Student: The target is a bacterial cold shock domain-containing protein: MAELKDGKIKWFDEKKGYGFIIDENDDLIFLHFSAVPTGEIKNLKSGTPVKFNSELDGEVLRAKDVTFN

The starting antibody Fv, numbered sequentially along each chain, is: VH: QVQLVQSGAEVKKPGSSVKVSCKASGGTSDYYIIGWVRQAPGQGLEWVGSVINTDGTANYARKFQGRVTITADKSSNIAYMELTSLRFEDTAVYYCARYFDYYYEEDGTPYVIGMAVWGQGTTVTVSS VL: QSALTQPPSASGSPGQSVTISCTGTYNDDDILDSISWYQQHAGKVPKLMIFEASVRFSGVPDRFSGSKSGNTASLTVSGLQAEDEADYYCSSYDSSTKKWVFGGGTKLTVL

Predicted structure:
């Protein structure tokens, strides 16, 4: 298992239930609400620091195991 | 790195047909969509249609419905756009572009990143 | 078919900011849900700049930003540079029909 990556919430849309994280390398990471711990969805404001795992799905990285310090 | 290479320029008469090819190479994904966008001289971008590479499902702009056929050959990674009953206003550069629409597995949430990879364009000139 | 309306031109001096609008039909907020922005220099192929109204594509400078409010999406180019002179197109994707539509384009001139 790789160590968690650092990033920030780039954007999240509560109605659509998804958004993106931008990591330290400016890579975009798809963020679905199901990767976020229950109760933390309100904390998905732009610029919020996060730690996460990712996996490649086709040519799009998807976030997993998102945590907030 | 994904590349799209299109067939060469065409000069056609009114009433004839043209078939433009678009070969995709260098990607890792088994699934993608090839869109076709044209640009008449001095004009803007206009979406023509698209095809899903895996099953050949195509969608067309209403303006072209009945005159355009877009196909994909999964084994060769080549997509084709055929436009029939050509008119002078069909003179344009025809681009192919590759994109994906993604659906999150658990609830079918759709998203799309857009047309990130473009072919070099194919000039089609309709002249008598 | 609903259209995306852009101003035909925009201009600014080096170092200034310019905003290009993209307006959908009055009663269709869904047309702006999957808005992309493309840059096209003369004689070149289009380049994806922004998707989902506000997300910069990889490698796009942060002086390009996108936003959406109501029925209007906006592309803002700050710190304007000579190489930003190009045509800019908004485009919308409808995931249910799998169809795109493009705006008419905006010619950005750097004075």
């Amino acid at each position: 298992m790789a160590e968690l990556k650092d990033g920030k919430i780039k954007w999240f849309d509560e109605k659509k239930g998804y958004g993106f994280i931008i990591d330290e390398n400016d890579d975009l990471i798809f963020l679905h609400f199901s990767a976020v711990p229950t109760g933390e969805i309100k904390n998905l404001k732009s610029g919020t620091p996060v730690k996460f795992n990712s996996e490649l799905d086709g040519e799009v990285l998807r976030a997993k195991d998102v945590t907030f310090n | 790195q994904v590349q799209l290479v299109q067939s060469g320029a065409e000069v056609k008469k009114p009433g004839s047909s043209v078939k433009v090819s678009c070969k995709a190479s260098g990607g890792t994904s088994d699934y993608y969509i090839i869109g076709w966008v044209r640009q008449a001289p001095g004009q803007g971008l206009e979406w023509v249609g698209s095809v899903i590479n895996t099953d050949g499902t195509a969608n067309y702009a209403r303006k072209f419905q009945g005159r355009v056929t877009i196909t994909a050959d999964k084994s060769s990674n080549i997509a084709y756009m055929e436009l029939t009953s050509l008119r002078f206003e069909d003179t344009a550069v025809y681009y192919c572009a590759r994109y994906f629409d993604y659906y999150y597995e658990e609830d079918g949430t759709p998203y799309v990143i857009g047309m990130a990879v473009w072919g070099q364009g194919t000039t089609v000139t309709v002249s008598s | 078919q609903s259209a995306l309306t852009q101003p035909p031109s925009a201009s600014g001096s080096p170092g200034q900011s310019v905003t290009i609008s993209c307006t959908g039909t009055y009663n269709d907020d869904d047309i702006l849900d999957s808005i992309s922005w493309y840059q096209q220099h003369a004689g070149k192929v289009p380049k994806l700049m922004i998707f989902e109204a506000s997300v910069r594509f990889s490698g796009v400078p942060d002086r390009f930003s996108g936003s959406k409010s109501g029925n209007t999406a906006s592309l803002t180019v700050s710190g304007l540079q000579a190489e930003d002179e190009a045509d800019y197109y908004c485009s919308s994707y409808d995931s249910s029909t799998k169809k795109w539509v493009f705006g008419g384009g905006t010619k950005l001139t750097v004075l």

Tutor: Every structure and outcome here is a prediction, with no measured affinity behind it.

Student: How does the variant with heavy-chain T28Y/Y103R and light-chain R56K bind compared with the start?

Tutor: More weakly, by prediction. Thr28 and Tyr103 only graze the target, while Arg56 sits near the target's Lys10, a like-charge pairing that lysine would preserve. The variant has no reliable pose, so the cause is unclear.

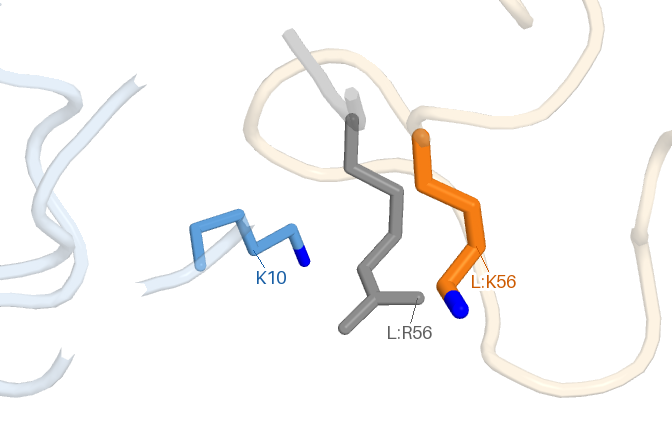
Light-chain R56K near target Lys10, with the old side chain gray, the new orange and target residues blue. Throughout, dashed lines are the polar contacts of just the one model drawn; the text goes by what most predictions agree on, which may be fewer bonds.

Student: Is binding lower or higher after heavy-chain Y111N and light-chain E52L/R56A?

Tutor: Lower, as modelled, and the pose is uncertain. Tyr111 packs against target Tyr18, Phe30 and Val60 and hydrogen-bonds to Arg62; Glu52 hydrogen-bonds to target Tyr18. Losing a ring and a polar partner may outweigh removing Arg56's charge.

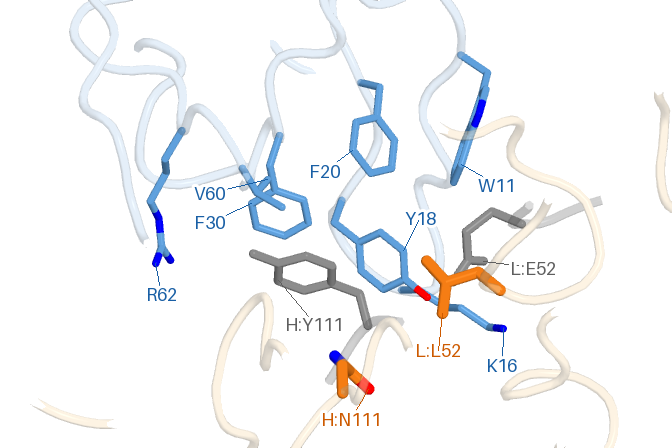
Light-chain E52L and heavy-chain Y111N with target Trp11, Tyr18, Phe30 and Arg62.

Student: Does heavy-chain R98K with light-chain F51N/R56V strengthen binding?

Tutor: No, predicted binding weakens, with no dependable pose. Arg98 forms a salt bridge with target Glu59, and framework Phe51 rests on target Phe20 and Leu28, greasy neighbors that probably suit asparagine poorly.

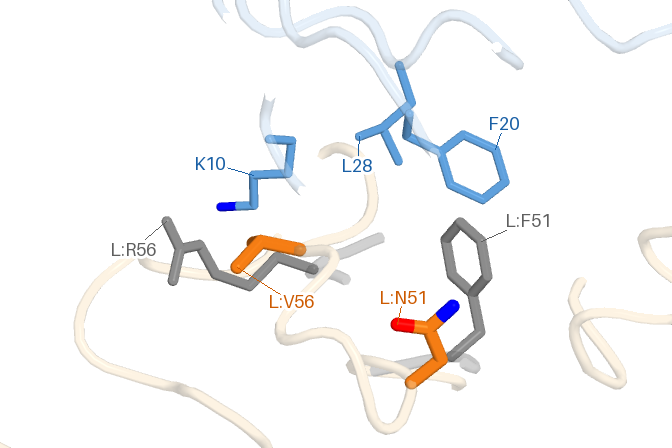
Light-chain F51N/R56V, overlaid on the earlier pose, with target Lys10, Phe20 and Leu28.

Student: How does heavy-chain F100W with light-chain R56Q compare?

Tutor: It is expected to bind more weakly. Phe100 lies against target Glu59; tryptophan adds bulk there, while glutamine removes the charge near Lys10. Without a trustworthy pose, their effects remain unexplained.

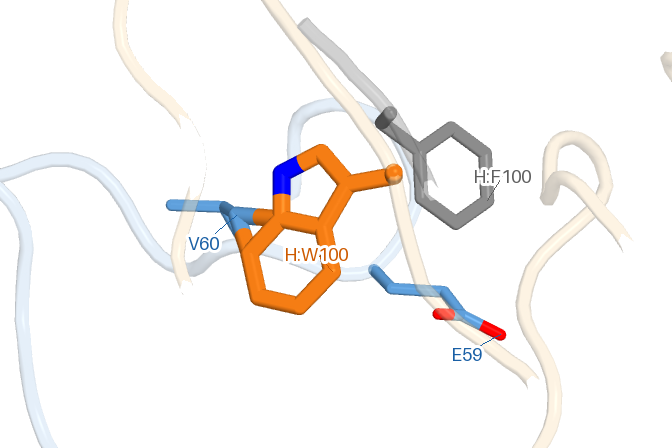
Heavy-chain F100W beside target Glu59 and Val60.

Student: Lower or higher after heavy-chain T28I/Y104H and light-chain S58T?

Tutor: Lower, computationally, and the placement is unresolved. Tyr104, in CDR-H3, covers target Phe30 and His32 and hydrogen-bonds to Ser34; smaller, more polar histidine may cover them less well. The other positions contribute little contact.

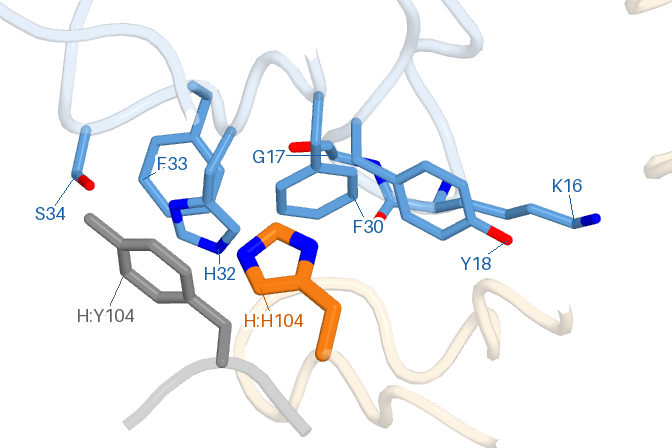
Heavy-chain Y104H, overlaid on the earlier pose, with target Phe30, His32 and Ser34.

Student: Does heavy-chain S29N/T109M with light-chain R56E bind more strongly?

Tutor: No, it is predicted weaker, without a settled pose. Ser29 is peripheral, but methionine cannot reproduce Thr109's hydroxyl bond to target His32. Glutamate might attract target Lys10, yet any benefit is hidden.

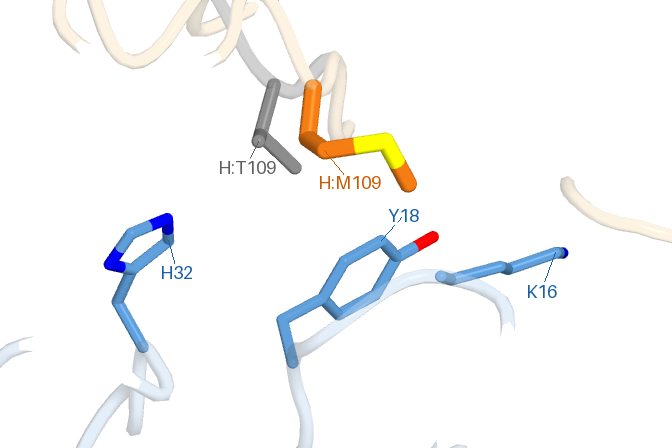
Heavy-chain T109M with target Lys16, Tyr18 and His32.

Student: What about heavy-chain T109N/Y111L with light-chain S58I?

Tutor: Modelled binding is weaker, and again the pose is doubtful. Thr109 and Tyr111 both touch target Tyr18, and leucine lacks Tyr111's ring and its hydroxyl for target Arg62, a plausible cost.

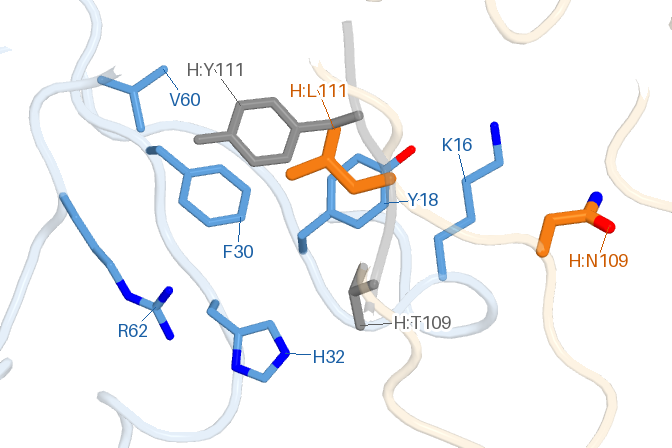
Heavy-chain T109N/Y111L with target Tyr18, Phe30, His32 and Arg62.

Student: Is binding lower or higher after heavy-chain D101Q/I113F?

Tutor: Far higher, by prediction, making this the baseline. Ile113 touches only target Val60, whereas Phe113 also reaches Tyr18 and Phe30, suggesting that a ring suits this aromatic surface. Gln101 merely brushes Val60, but removes a negative charge. The pose shifts: heavy-chain Tyr102 gains target Phe30 and His32, while Asp107 and Thr109 lose their hydrogen bonds to His32. Neither replacement can be credited alone.

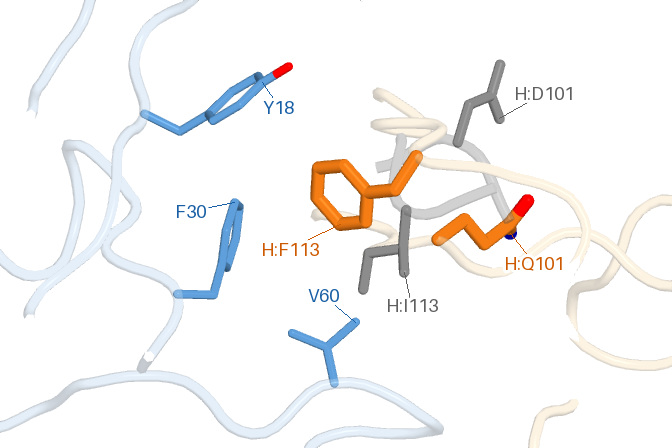
Heavy-chain D101Q/I113F with target Tyr18, Phe30 and Val60, the old binder overlaid on the new pose.

Student: Does heavy-chain Q101M/Y104M improve on that?

Tutor: No, computed binding weakens. Position 101 still just skims target Val60. Met104 keeps target His32 and trades Ser34 for Arg62, but a flexible chain may pack less well than a ring.

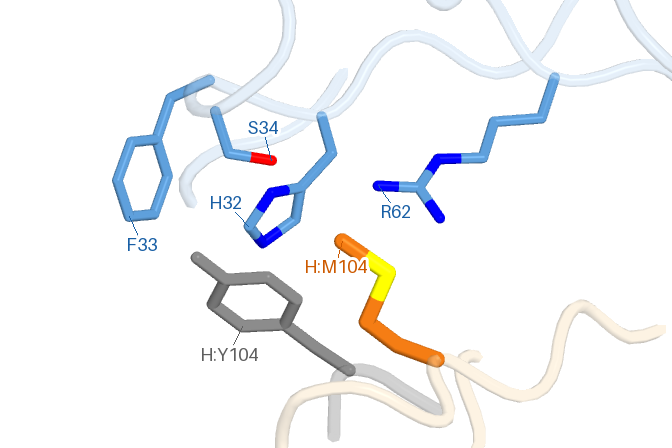
Heavy-chain Y104M with target His32, Ser34 and Arg62.

Student: How does heavy-chain Y111W with light-chain D30P fare?

Tutor: It binds more weakly in the predictions. Trp111 adds target Phe30 but loses the hydrogen bond Tyr111 now makes to His32, and Pro30 gives up a faint contact with target Lys15. The pose moves, so the larger ring may be unsettling its neighbors.

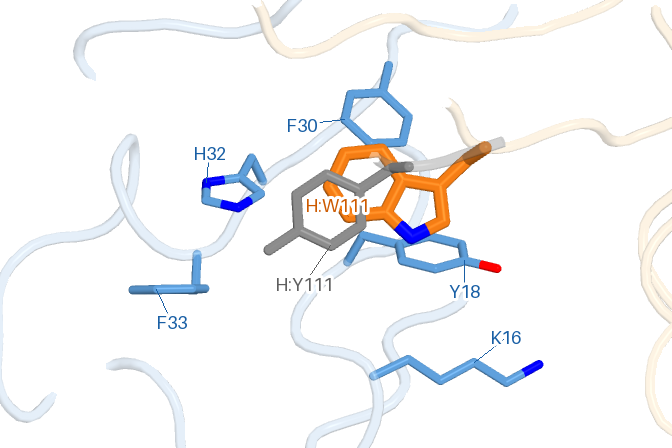
Heavy-chain Y111W with target Tyr18, Phe30 and His32.

Student: Lower or higher after heavy-chain Y102L/F113Y and light-chain D30N?

Tutor: Far lower, as predicted values go, with no credible pose. Tyr102 spans target Phe30, His32, Asp57 and Arg62, a mixed patch that leucine probably serves poorly. Tyr113 also brings a hydroxyl to a largely nonpolar contact.

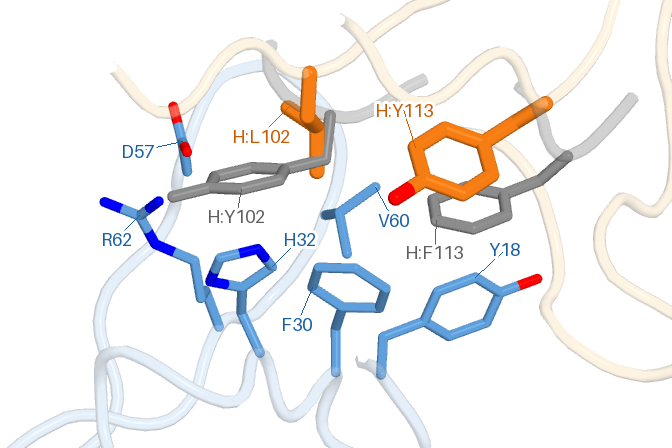
Heavy-chain Y102L/F113Y with target Tyr18, Phe30, His32, Asp57 and Arg62.

Student: Does heavy-chain F100W with light-chain S54F/R56Q strengthen binding?

Tutor: Yes, stronger binding is predicted, and this becomes the baseline. Position 100 moves from target Glu59 and Val60 onto Phe20 and Leu28. Phe54 packs against target Trp11, which serine hardly reached, and neutral Gln56 hydrogen-bonds to target Lys10. F100W/R56Q fared worse on the starting design, so Phe54, the changed CDR-H3 or both may make the difference.

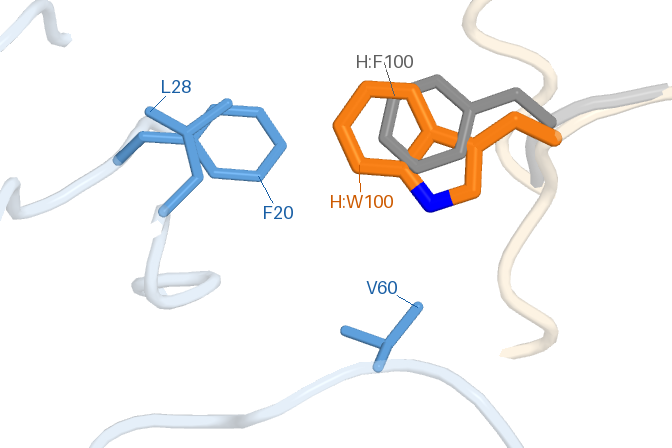
Heavy-chain F100W with target Phe20, Leu28 and Val60, the old binder overlaid on the new pose.

Student: How does heavy-chain Y104G/F113Y with light-chain F51L compare?

Tutor: It is modelled to bind far more weakly. Gly104 abandons Tyr104's contacts with target Phe30, His32 and Ser34, and Leu51 keeps target Phe20 but loses Leu28. Tyr113 retains the same partners, so the lost packing is the likelier cause, though both F113Y variants do badly.

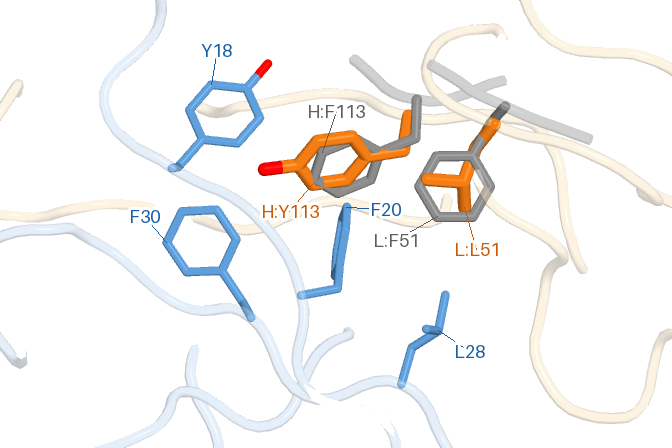
Heavy-chain F113Y and light-chain F51L with target Tyr18, Phe20, Leu28 and Phe30.

Student: Lower or higher after heavy-chain T28N/E106Y and light-chain E52W?

Tutor: Far lower, by computation, and the complex cannot be placed reliably. Thr28 is marginal, but Glu106 and Glu52 form salt bridges with target Arg62 and Lys16 respectively. Neutral rings cannot replace those, and tryptophan may crowd target Trp11 and Tyr18.

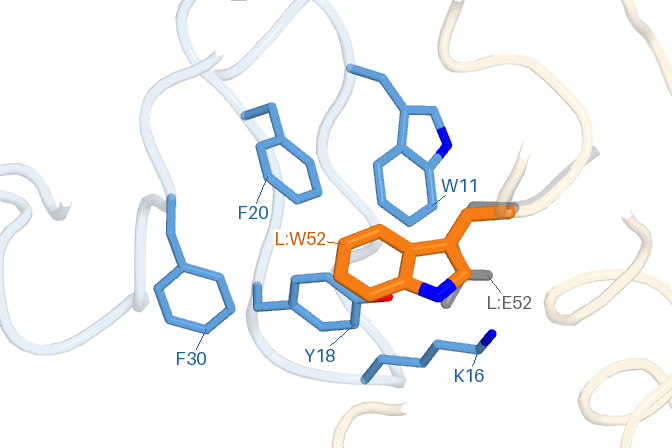
Light-chain E52W, overlaid on the earlier pose, with target Trp11, Lys16 and Tyr18.

Student: Does heavy-chain Y104T with light-chain Q56D bind more strongly?

Tutor: No, expected binding falls. Thr104 leaves target Phe30 and His32 and only grazes Asp57. Asp56, despite its complementary charge, loses the hydrogen bond to target Lys10, perhaps being too short. Heavy-chain Glu106 also loses its salt bridge.

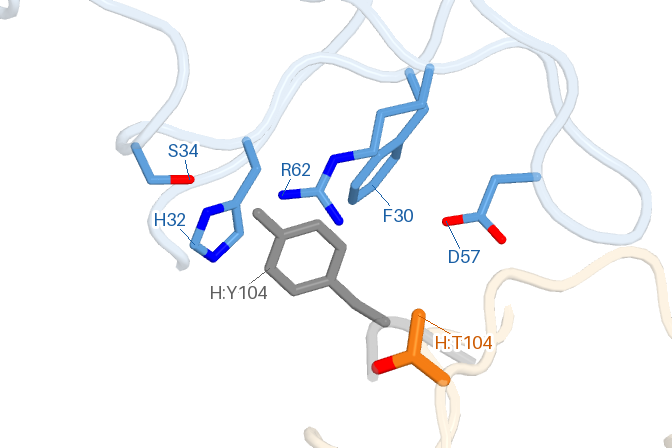
Heavy-chain Y104T with target Phe30, His32, Ser34, Asp57 and Arg62.

Student: How does heavy-chain Y99I/Y104F/P110T compare with the baseline?

Tutor: It is predicted to bind more tightly, and is carried forward. Phe104 gives up hydrogen bonds to target His32 and Ser34 but still covers Phe30 and His32, adding Arg62, so the ring seems to matter more than the hydroxyl. Ile99 scarcely meets the target and Thr110 has no stable contact, yet they may reshape the loop: heavy-chain Trp100 and Gln101 gain hydrogen bonds to target Glu59.

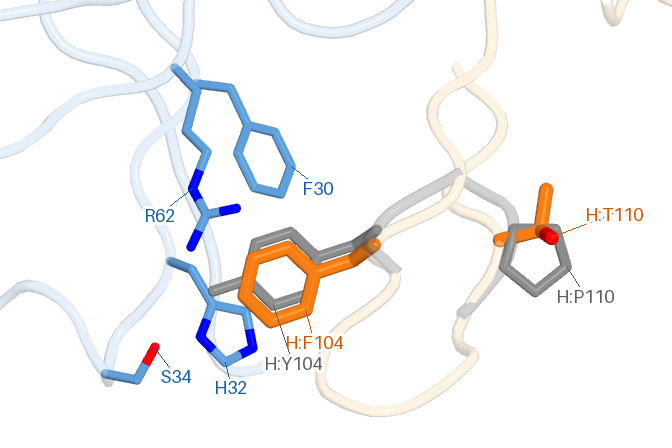
Heavy-chain Y104F/P110T with target Phe30, His32, Ser34 and Arg62.

Student: Which design is best overall?

Tutor: That last one, with a confidently modelled interface and far better predicted binding than the start. It carries heavy-chain Y99I/F100W/D101Q/Y104F/P110T/I113F and light-chain S54F/R56Q: VH: QVQLVQSGAEVKKPGSSVKVSCKASGGTSDYYIIGWVRQAPGQGLEWVGSVINTDGTANYARKFQGRVTITADKSSNIAYMELTSLRFEDTAVYYCARIWQYYFEEDGTTYVFGMAVWGQGTTVTVSS VL: QSALTQPPSASGSPGQSVTISCTGTYNDDDILDSISWYQQHAGKVPKLMIFEAFVQFSGVPDRFSGSKSGNTASLTVSGLQAEDEADYYCSSYDSSTKKWVFGGGTKLTVL

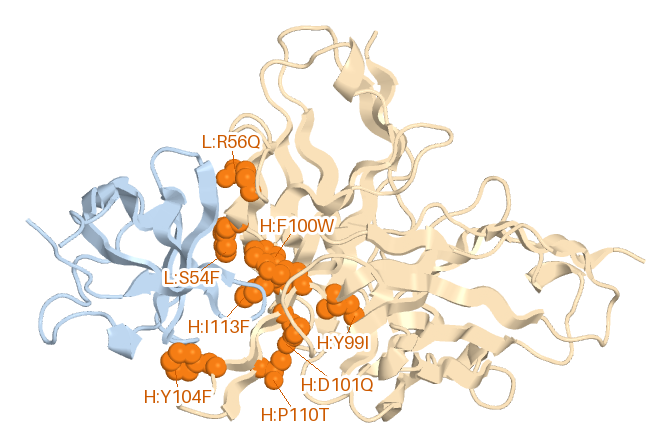
The final complex, target pale blue and binder pale orange, with side chains that differ from the start as orange spheres.

Student: What does this target want from a binder?

Tutor: The predictions favor rings against its aromatic face of Trp11, Tyr18, Phe20, Phe30 and His32. These come from heavy-chain Trp100, Tyr102, Phe104, Tyr111 and Phe113, and light-chain Phe51 and Phe54. Around that face, they favor matched polar partners: heavy-chain Arg98 and Gln101 for target Glu59, heavy-chain Glu106 for Arg62, light-chain Glu52 for Lys16, and light-chain Gln56 and Asp62 for Lys10.

They disfavor variants that drop the rings at heavy-chain 102, 104 or 111 or light-chain 51, enlarge heavy-chain Tyr111, add a hydroxyl to heavy-chain Phe113, or remove the salt-bridging glutamates. Since replacements always come in groups, each single-position preference is an inference.